# Thioredoxin and a Minibinder: Reading an Interface Change by Change

The target is thioredoxin from Archangium.

Target sequence: MATIEIGKDDFKDIVSKEGIVILHWWAVWCGPCHSFSPVFEQASEQYPDIRFGKIDIEKEPELADAFAVRSLPTVMALRDGLMLFERAGELSAAELEELIRQVRALDMNEVRQRVVELRSQQ
Starting minibinder, the first parent: DRLEAFLKNVSFYFPSGRGDLFYEVAIEAEGDEVVYYIEDEDGELYRFTAPVDEDLSDNELFIAIIKKANELIEEINNQ

Folding the sequences together gives this model.
Amino acid sequence: MATIEIGKDDFKDIVSKEGIVILHWWAVWCGPCHSFSPVFEQASEQYPDIRFGKIDIEKEPELADAFAVRSLPTVMALRDGLMLFERAGELSAAELEELIRQVRALDMNEVRQRVVELRSQQ
Amino acid sequence: DRLEAFLKNVSFYFPSGRGDLFYEVAIEAEGDEVVYYIEDEDGELYRFTAPVDEDLSDNELFIAIIKKANELIEEINNQ
């Protein structure tokens, strides 16, 4: 099983782990979500080292509210517990591939240094 | 302290997407409060502190902190 259904009770544990997590926020009434779903599922089979999570906003309104999800589909990418990308709208297969390449190529020491710099502001 | 230990395991939160704006957010504990450090795309720097309900479970606390961060971003974006 390549994609994971995510809810409020397992969200923290899934997104806080080391590695890459890509999230698809969707609802049954969302037409473009159904067009994107096959792209997302195919990518989950191609990248077994990445967690591909789906959040049904009808089942998880508290999560959708907390993350300010205002339009669907929404795609988020996290690595090592850091949110690196958020985009409203479906991605093509090529766009999703490029996102994955960019997230994999990040120097996470540089990203963590940005966090330190931001926290040091008084 | 529970809050301090909890936030050592919650990394930089990096919400984007309030229209065309992108925000960088970092979070840490300060006593019994959570501190939110926010930088917008123009390099403007913001610092907020807010209490948390200490009775929340770890999952509830995680969600509450994320919700507060996004509320603060909305306040900045509406200026």
């Amino acid at each position: 099983m390549a994609t994971i259904e995510i809810g409020k009770d397992d969200f923290k544990d899934i997104v806080s782990k080391e590695g890459i997590v890509i999230l698809h926020w969707w609802a049954v009434w969302c037409g473009p979500c159904h067009s994107f779903s096959p792209v997302f599922e195919q990518a989950s089979e191609q990248y077994p080292d990445i967690r591909f999570g789906k959040i049904d906003i009808e089942k998880e309104p508290e999560l959708a509210d907390a993350f300010a999800v205002r339009s669907l589909p929404t795609v988020m990418a996290l690595r090592d517990g850091l949110m690196l990308f958020e985009r409203a709208g479906e991605l093509s297969a090529a766009e999703l591939e490029e996102l994955i390449r960019q997230v994999r190529a990040l120097d996470m020491n540089e990203v963590r240094q940005r966090v330190v710099e931001l926290r040091s502001q008084q | 302290d529970r809050l301090e230990a909890f936030l050592k395991n919650v990394s930089f939160y990096f919400p984007s997407g309030r229209g065309d704006l992108f925000y960088e957010v970092a979070i840490e504990a300060e006593g019994d409060e959570v501190v939110y450090y926010i930088e917008d795309e123009d390099g403007e720097l913001y610092r907020f502190t807010a209490p948390v309900d200490e009775d929340l479970s770890d999952n509830e606390l995680f969600i509450a902190i994320i919700k507060k961060a996004n509320e603060l971003i909305e306040e900045i974006n509406n200026q």

Every structure and every binding outcome below was computed from modeled complexes of target and binder, not measured.

## 1. R18F + F62M

The binder's R18, on its first strand, had no steady contact with the target. Its F62, on the second helix, packed on the target's F11, K12 and V15. The mutant was level with the parent by the score, so the parent stayed. F18 now packed on the target's L84 and F85, while M62 kept F11 and K12 but lost V15. Binder Y13 also gained V111 and V115, and D20 gained a backbone pairing with E86. Gains and losses may have offset each other.

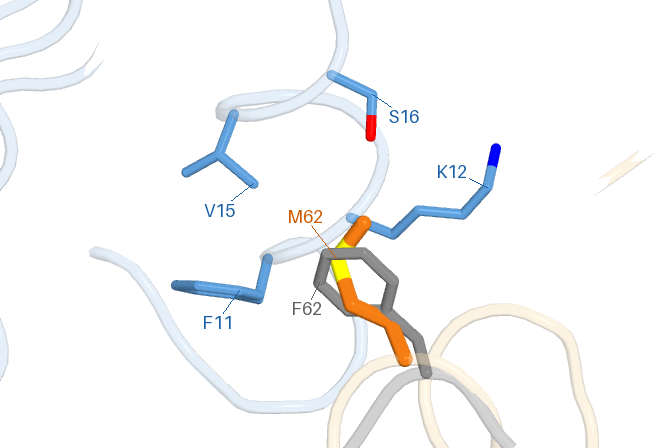
Close-up of F62M beside the target's F11, K12, V15 and S16, with the old side chain in gray, the new one in orange and target residues in blue. Throughout, dashed lines are the polar contacts of just the one model drawn; a bond that most other predictions lack is treated as absent in the text.

## 2. F14Y + P15S

Both changes were on the binder's first strand. F14 packed on the target's M83, and P15 made only light contact with M83 and E86. By the score, this mutant neither gained nor lost ground, and the parent was kept. Y14 touched M83 only lightly, and S15 had no steady contact. The contacts thus looked thinner, and they don't explain why the score held.

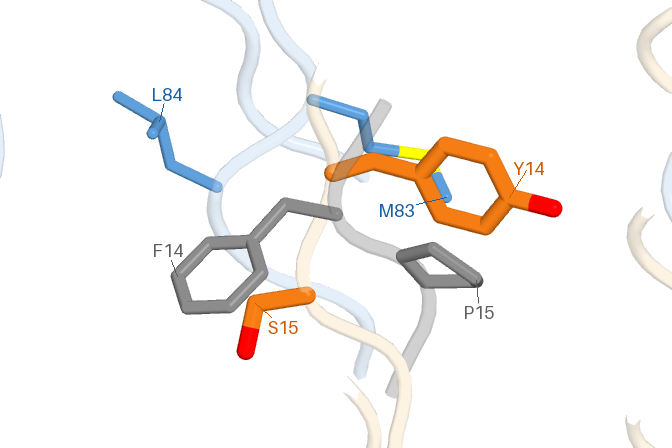
Close-up of F14Y and P15S near the target's M83 and L84.

## 3. P15V + Y37F

P15 was changed again, this time to valine. On the third strand, Y37 packed on the target's L118 and R119. The mutant was superior by the score and became the parent, carrying both changes forward. V15 formed a backbone-to-backbone hydrogen bond with M83, and F37 kept its contacts while adding Q122. Binder Y13 gained L82, V111 and its own backbone bond to M83, though A26 lost R119. Valine suits a strand better than proline does, which may have helped this edge pair with the target. The two changes were not separated.

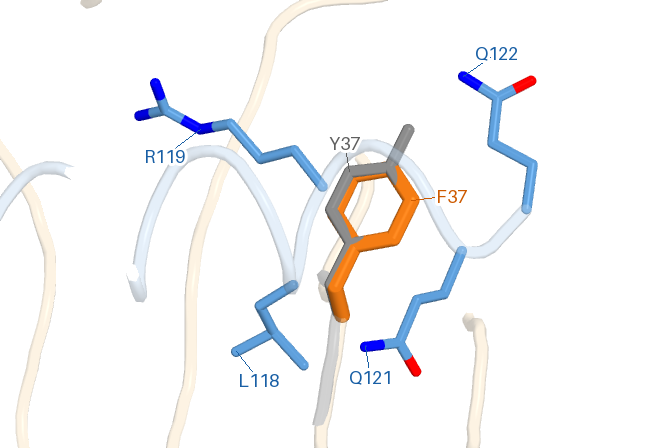
Close-up of Y37F near the target's L118, R119, Q121 and Q122.

## 4. A26K + L45S

A26, on the binder's second strand, packed on the target's L118. L45, on the fourth, packed on Q121. This mutant was far inferior by the score, and the parent stayed. K26 packed on V115 and R119 and its side chain hydrogen-bonded to the backbone of V115, but it also brought a positive charge close to R119. S45 hardly reached Q121, and I27 lost its backbone hydrogen bond to R119. Repulsion between K26 and R119 probably contributed, though the pair can't be split.

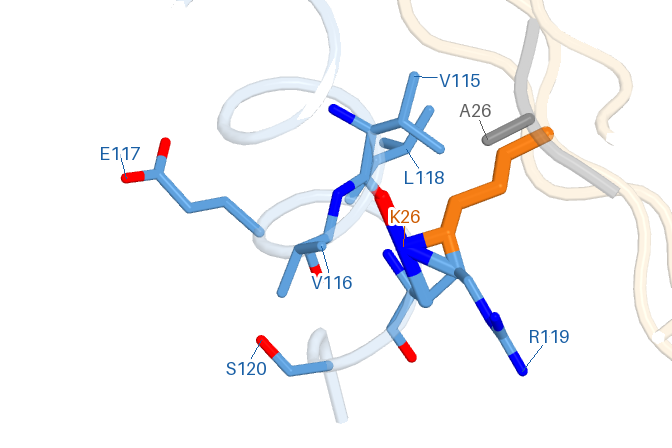
Close-up of A26K among the target's V115, V116, E117, L118, R119 and S120.

## 5. N59E + F62T

Both positions lie on the binder's second helix. N59 packed on the target's D9 and its side chain hydrogen-bonded to that residue's backbone; F62 packed on F11, K12 and V15. The score rated the mutant inferior, so neither change was kept. E59 packed on D9 and K12 and bonded to K12's backbone, but sat near the like-charged D13. T62 only skimmed F11 and K12. Threonine is much smaller than phenylalanine, so lost nonpolar contact is a likely part of the cost.

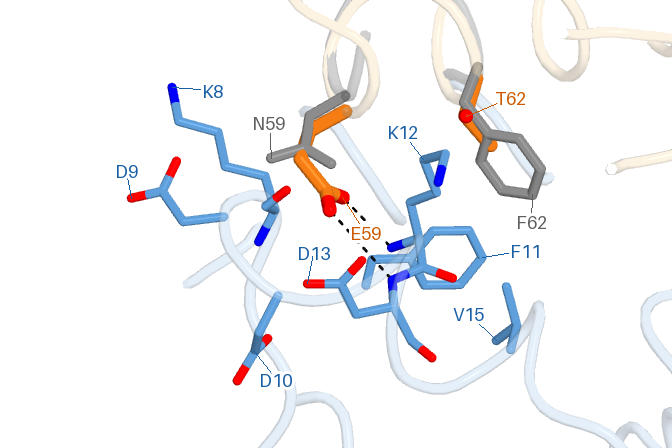
Close-up of N59E and F62T near the target's K8, D9, D10, F11, K12, D13 and V15.

## 6. F14Y + D58S

F14Y returned, now in the newer parent, where F14 still packed on M83. Its partner, D58, lay at the edge of the second helix's contacts, lightly touching the target's K12. The mutant was level by the score, and the parent stayed. Y14 still packed on M83, S58 still touched K12 lightly, and A26 regained R119. Tyrosine keeps phenylalanine's aromatic ring, which probably explains why so little moved.

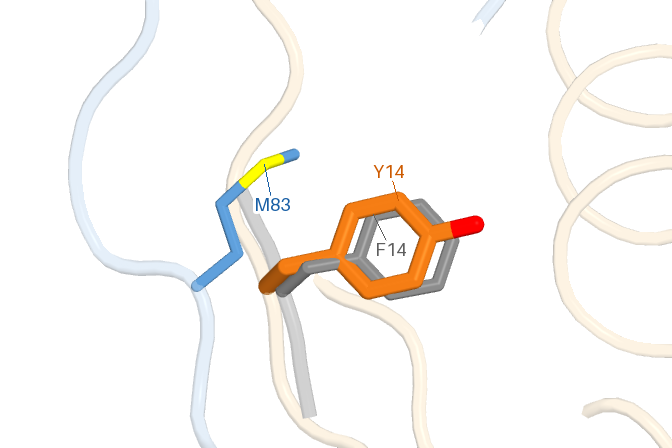
Close-up of F14Y beside the target's M83.

## 7. F12L + V25L + I63Q

F12, in a loop, and V25, on the second strand, made only light contacts, with the target's L82 and L118 respectively. I63, on the second helix, packed on K8 and L63. Together the three changes were inferior by the score, and the parent stayed. L12 and L25 still made only light contacts. Q63 hydrogen-bonded to K8's backbone and kept L63, but no longer packed on K8. Elsewhere, V15 lost its backbone bond to M83 while F14 gained one. A polar glutamine may suit the nonpolar L63 less well than isoleucine, but three changes moved at once.

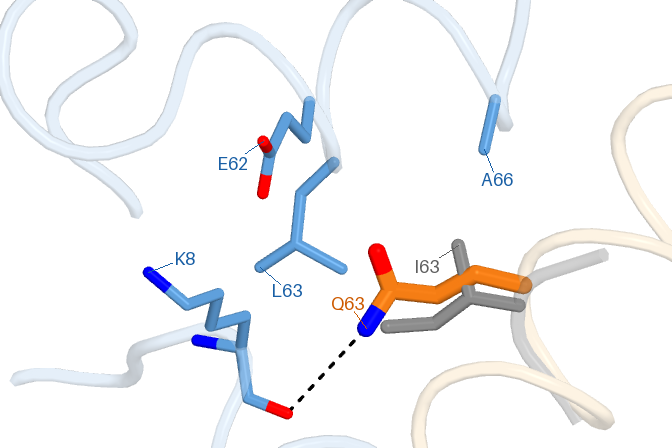
Close-up of I63Q near the target's K8, E62, L63 and A66.

## 8. S11P + G17Q + L45R

S11, in a loop, lightly touched the target's G81 and L82. G17, on the first strand, did the same with E86, and L45 packed on Q121. This mutant was superior by the score and became the parent, with all three changes carried forward. P11 now packed on L82, Q17 lightly touched E86 and R87, and R45 kept Q121 despite sitting near the like-charged R114. Binder Y13 and E39 both gained L118. Proline's nonpolar surface against L82 is one plausible help, but no single change can claim the gain.

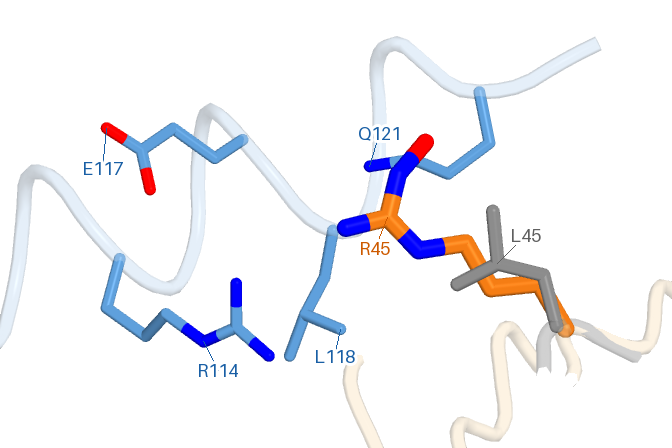
Close-up of L45R near the target's R114, E117, L118 and Q121.

## 9. Y13F + Q17E + K67E

Y13, central on the first strand, packed on the target's L82, L84, V111, V115 and L118 and paired by backbone with M83. Q17 lightly touched E86 and R87. K67, on the second helix, formed a salt bridge with D65 and packed on A66. The mutant was far inferior by the score, and the parent stayed. F13 kept the backbone pairing but lost L84 and L118. E17 still touched E86, and E67 kept A66 without the salt bridge. Swapping a positive charge for a negative one opposite D65 was probably unfavorable, though its share of the loss is unknown.

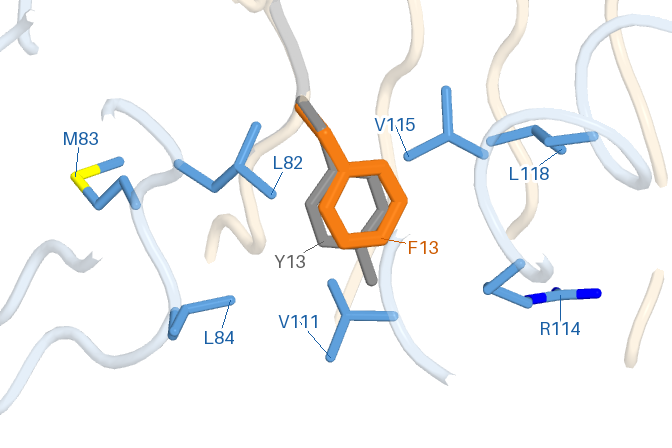
Close-up of Y13F near the target's L82, M83, L84, V111, R114, V115 and L118.

## 10. R18H + E28Y + F62Q

R18 made light contact with the target's A68 and E86, and E28, on the second strand, with R119. F62 still packed on F11, K12 and V15. By the score the mutant was inferior, and all three changes were dropped. H18 had no steady contact, while Y28 packed on R119. Q62 kept F11 and K12 and hydrogen-bonded to K12's backbone and to S16, but lost V15. Those new bonds may not have repaid the loss of a large nonpolar ring.

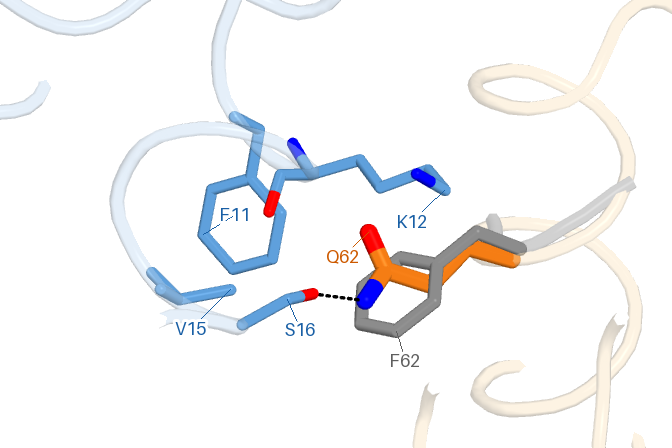
Close-up of F62Q near the target's F11, K12, V15 and S16.

## 11. S16T + F37Y

S16, on the first strand, lightly touched the target's E86. F37 packed on L118 and R119, and this change restored the tyrosine of the starting design. The score was unchanged, and the parent stayed. T16 hydrogen-bonded to E86, and Y37 packed on the same two residues as before. Phenylalanine and tyrosine share an aromatic ring, so either may serve here.

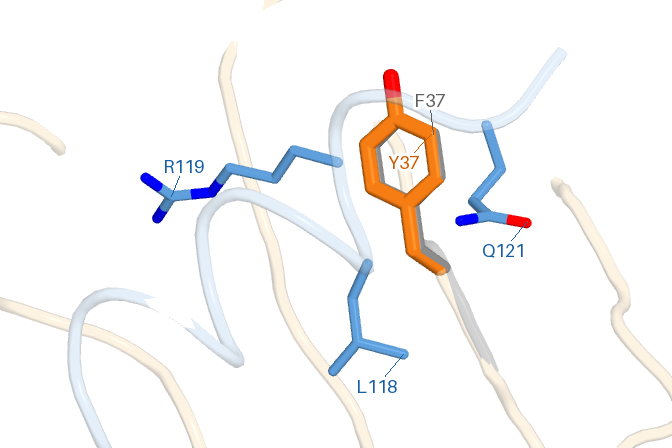
Close-up of F37Y near the target's L118, R119 and Q121.

## 12. F62Q + N70Y

F62Q was tried again with a different partner. N70, further along the second helix, packed on the target's A68 and its side chain hydrogen-bonded to the backbone of A66. The mutant proved inferior by the score, leaving the parent in place. Q62 again kept F11 and K12 but lost V15. Y70 packed on F67 and A68 and hydrogen-bonded to E86, giving up the bond to A66. The loss of nonpolar contact at 62 again fits the result, but Y70 may have contributed.

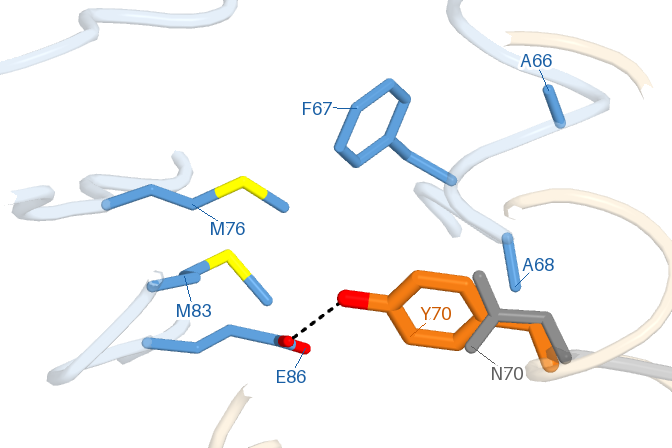
Close-up of N70Y near the target's A66, F67, A68, M76, M83 and E86.

## 13. F14M + I27D

F14 packed on the target's M83, and I27, on the second strand, hydrogen-bonded to R119 through its backbone. The mutant was far inferior by the score, and the parent stayed. The model could not place this binder reliably, so there are no new contacts to interpret. Putting a charged aspartate where a nonpolar isoleucine sat may have disturbed the binder itself, but that is a guess.

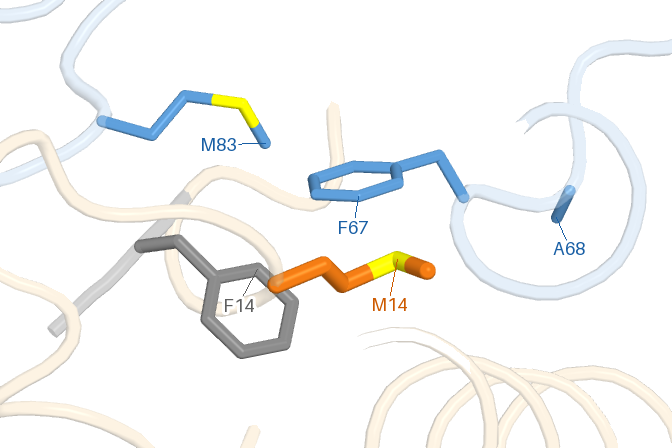
Close-up of F14M near the target's F67, A68 and M83, with the mutant laid onto the earlier pose.

## 14. A26N + F62M

A26 packed on the target's L118, and F62 on F11, K12 and V15. This pair was far inferior by the score, so the parent remained. Yet N26 packed on L118 and R119 and hydrogen-bonded to R119, and M62 kept all three of its contacts. Binder D58 and N59 even gained contacts with K12. The contact picture doesn't explain the drop. One possibility is that a larger, polar side chain fits poorly where alanine sat.

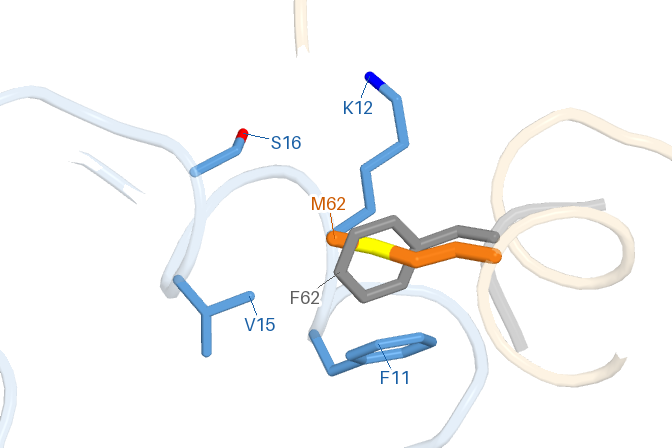
Close-up of F62M near the target's F11, K12, V15 and S16.

## 15. F14L + S16T

F14 packed on the target's M83, and S16 lightly touched E86. The mutant came out even with the parent by the score, and the parent stayed. L14 still packed on M83, and T16 again hydrogen-bonded to E86. Leucine is also nonpolar, which probably suited it to M83.

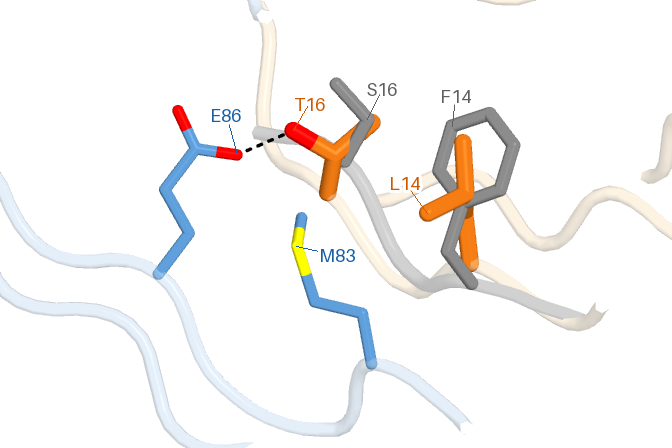
Close-up of F14L and S16T near the target's M83 and E86.

## 16. F12M + R45Y

F12 lightly touched the target's R119. R45 packed on Q121, close to the like-charged R114. There was no real difference by the score, and the parent stayed. M12 lightly touched L82, and Y45 packed on both L118 and Q121. However, Y13 lost V111 and L118, and E39 lost L118. The new contact at 45 may have been offset by those losses.

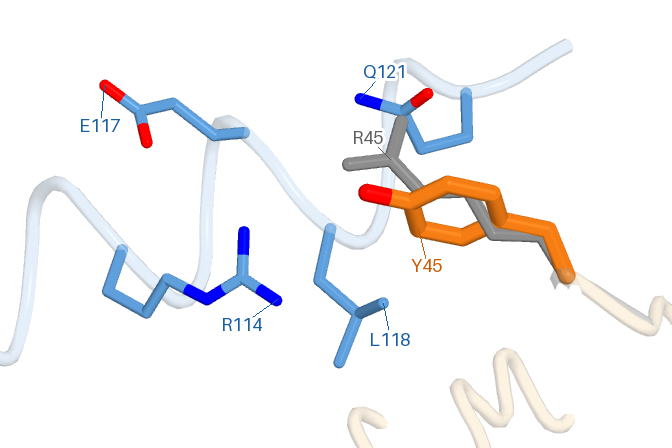
Close-up of R45Y near the target's R114, E117, L118 and Q121.

## 17. I73L + E74D

Neither residue, both near the end of the second helix, had a steady contact with the target in this parent. The mutant was superior by the score and became the parent, with both changes carried forward. D74 formed a salt bridge with the target's R70, L73 still touched nothing steadily, and N70 gained F67. The attraction between D74 and R70 is the likeliest reason, though the changes were not tested apart.

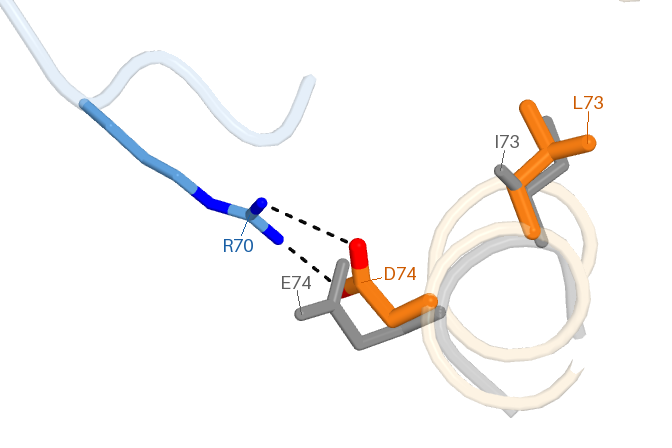
Close-up of I73L and E74D near the target's R70.

## 18. Y13F + A26H + E39D

Y13 packed on the target's L82, L84, V115 and L118 and paired by backbone with M83. A26 packed on L118. E39, on the third strand, packed on L118 and formed a salt bridge with R114. The mutant was far inferior by the score, and the parent stayed. F13 kept the backbone pairing but lost L84 and L118, H26 still packed on L118, and D39 lost the salt bridge. Aspartate is shorter than glutamate, which may explain the lost reach to R114.

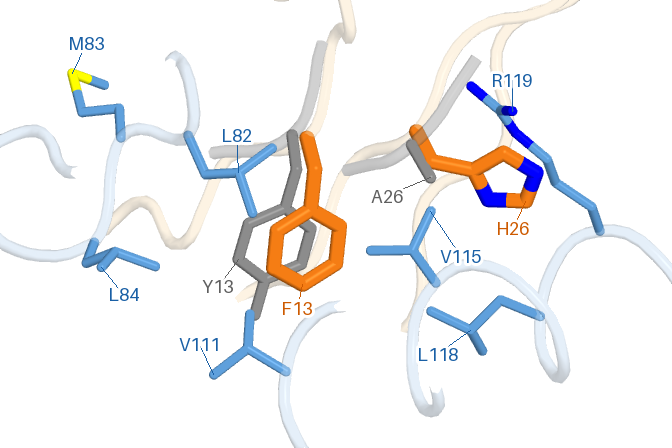
Close-up of Y13F and A26H near the target's L82, M83, L84, V111, V115, L118 and R119.

## The best design

The best design was the parent set by I73L + E74D, which also carried P15V, Y37F, S11P, G17Q and L45R. It was far superior to the starting design by the score.

Best design sequence: DRLEAFLKNVPFYFVSQRGDLFYEVAIEAEGDEVVYFIEDEDGERYRFTAPVDEDLSDNELFIAIIKKANELLDEINNQ

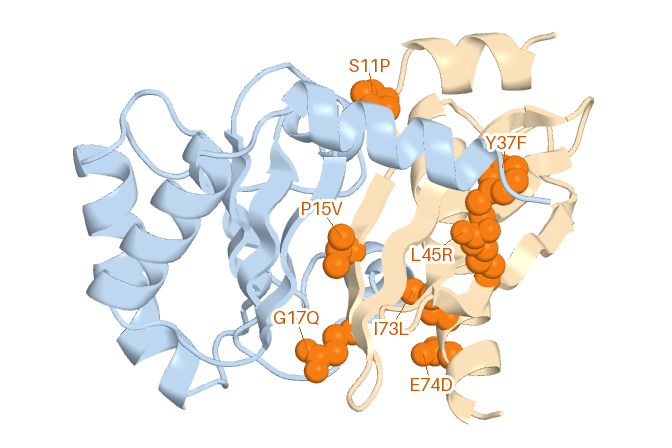
The whole complex, with the target in pale blue, the binder in pale orange and the side chains that differ from the start as orange spheres.

## What this target wants from a binder

The predictions favor a first strand that pairs by backbone with the target's M83, with valine at 15 and tyrosine at 13 reaching L82, L84, V115 and L118. Both mutants with Y13F fell far behind, though always with other changes. Position 14 is more forgiving: tyrosine and leucine held level against M83.

On the second strand, keep alanine at 26. Lysine, asparagine and histidine all appeared in far inferior mutants, though never alone. At 37, either aromatic ring seems to serve against L118 and R119.

On the second helix, a large nonpolar side chain at 62 suits F11, K12 and V15. Threonine and glutamine came only with inferior results, while methionine's record is mixed.

Charges should be matched: acids at 24 and 39 for R114, lysine at 67 for D65, and aspartate at 74 for R70. Avoid reversing these, but don't treat every like-charge neighbor as fatal, since R45 near R114 was part of a superior mutant. Nor should extra contacts be taken as proof of better predicted binding, as A26N + F62M showed.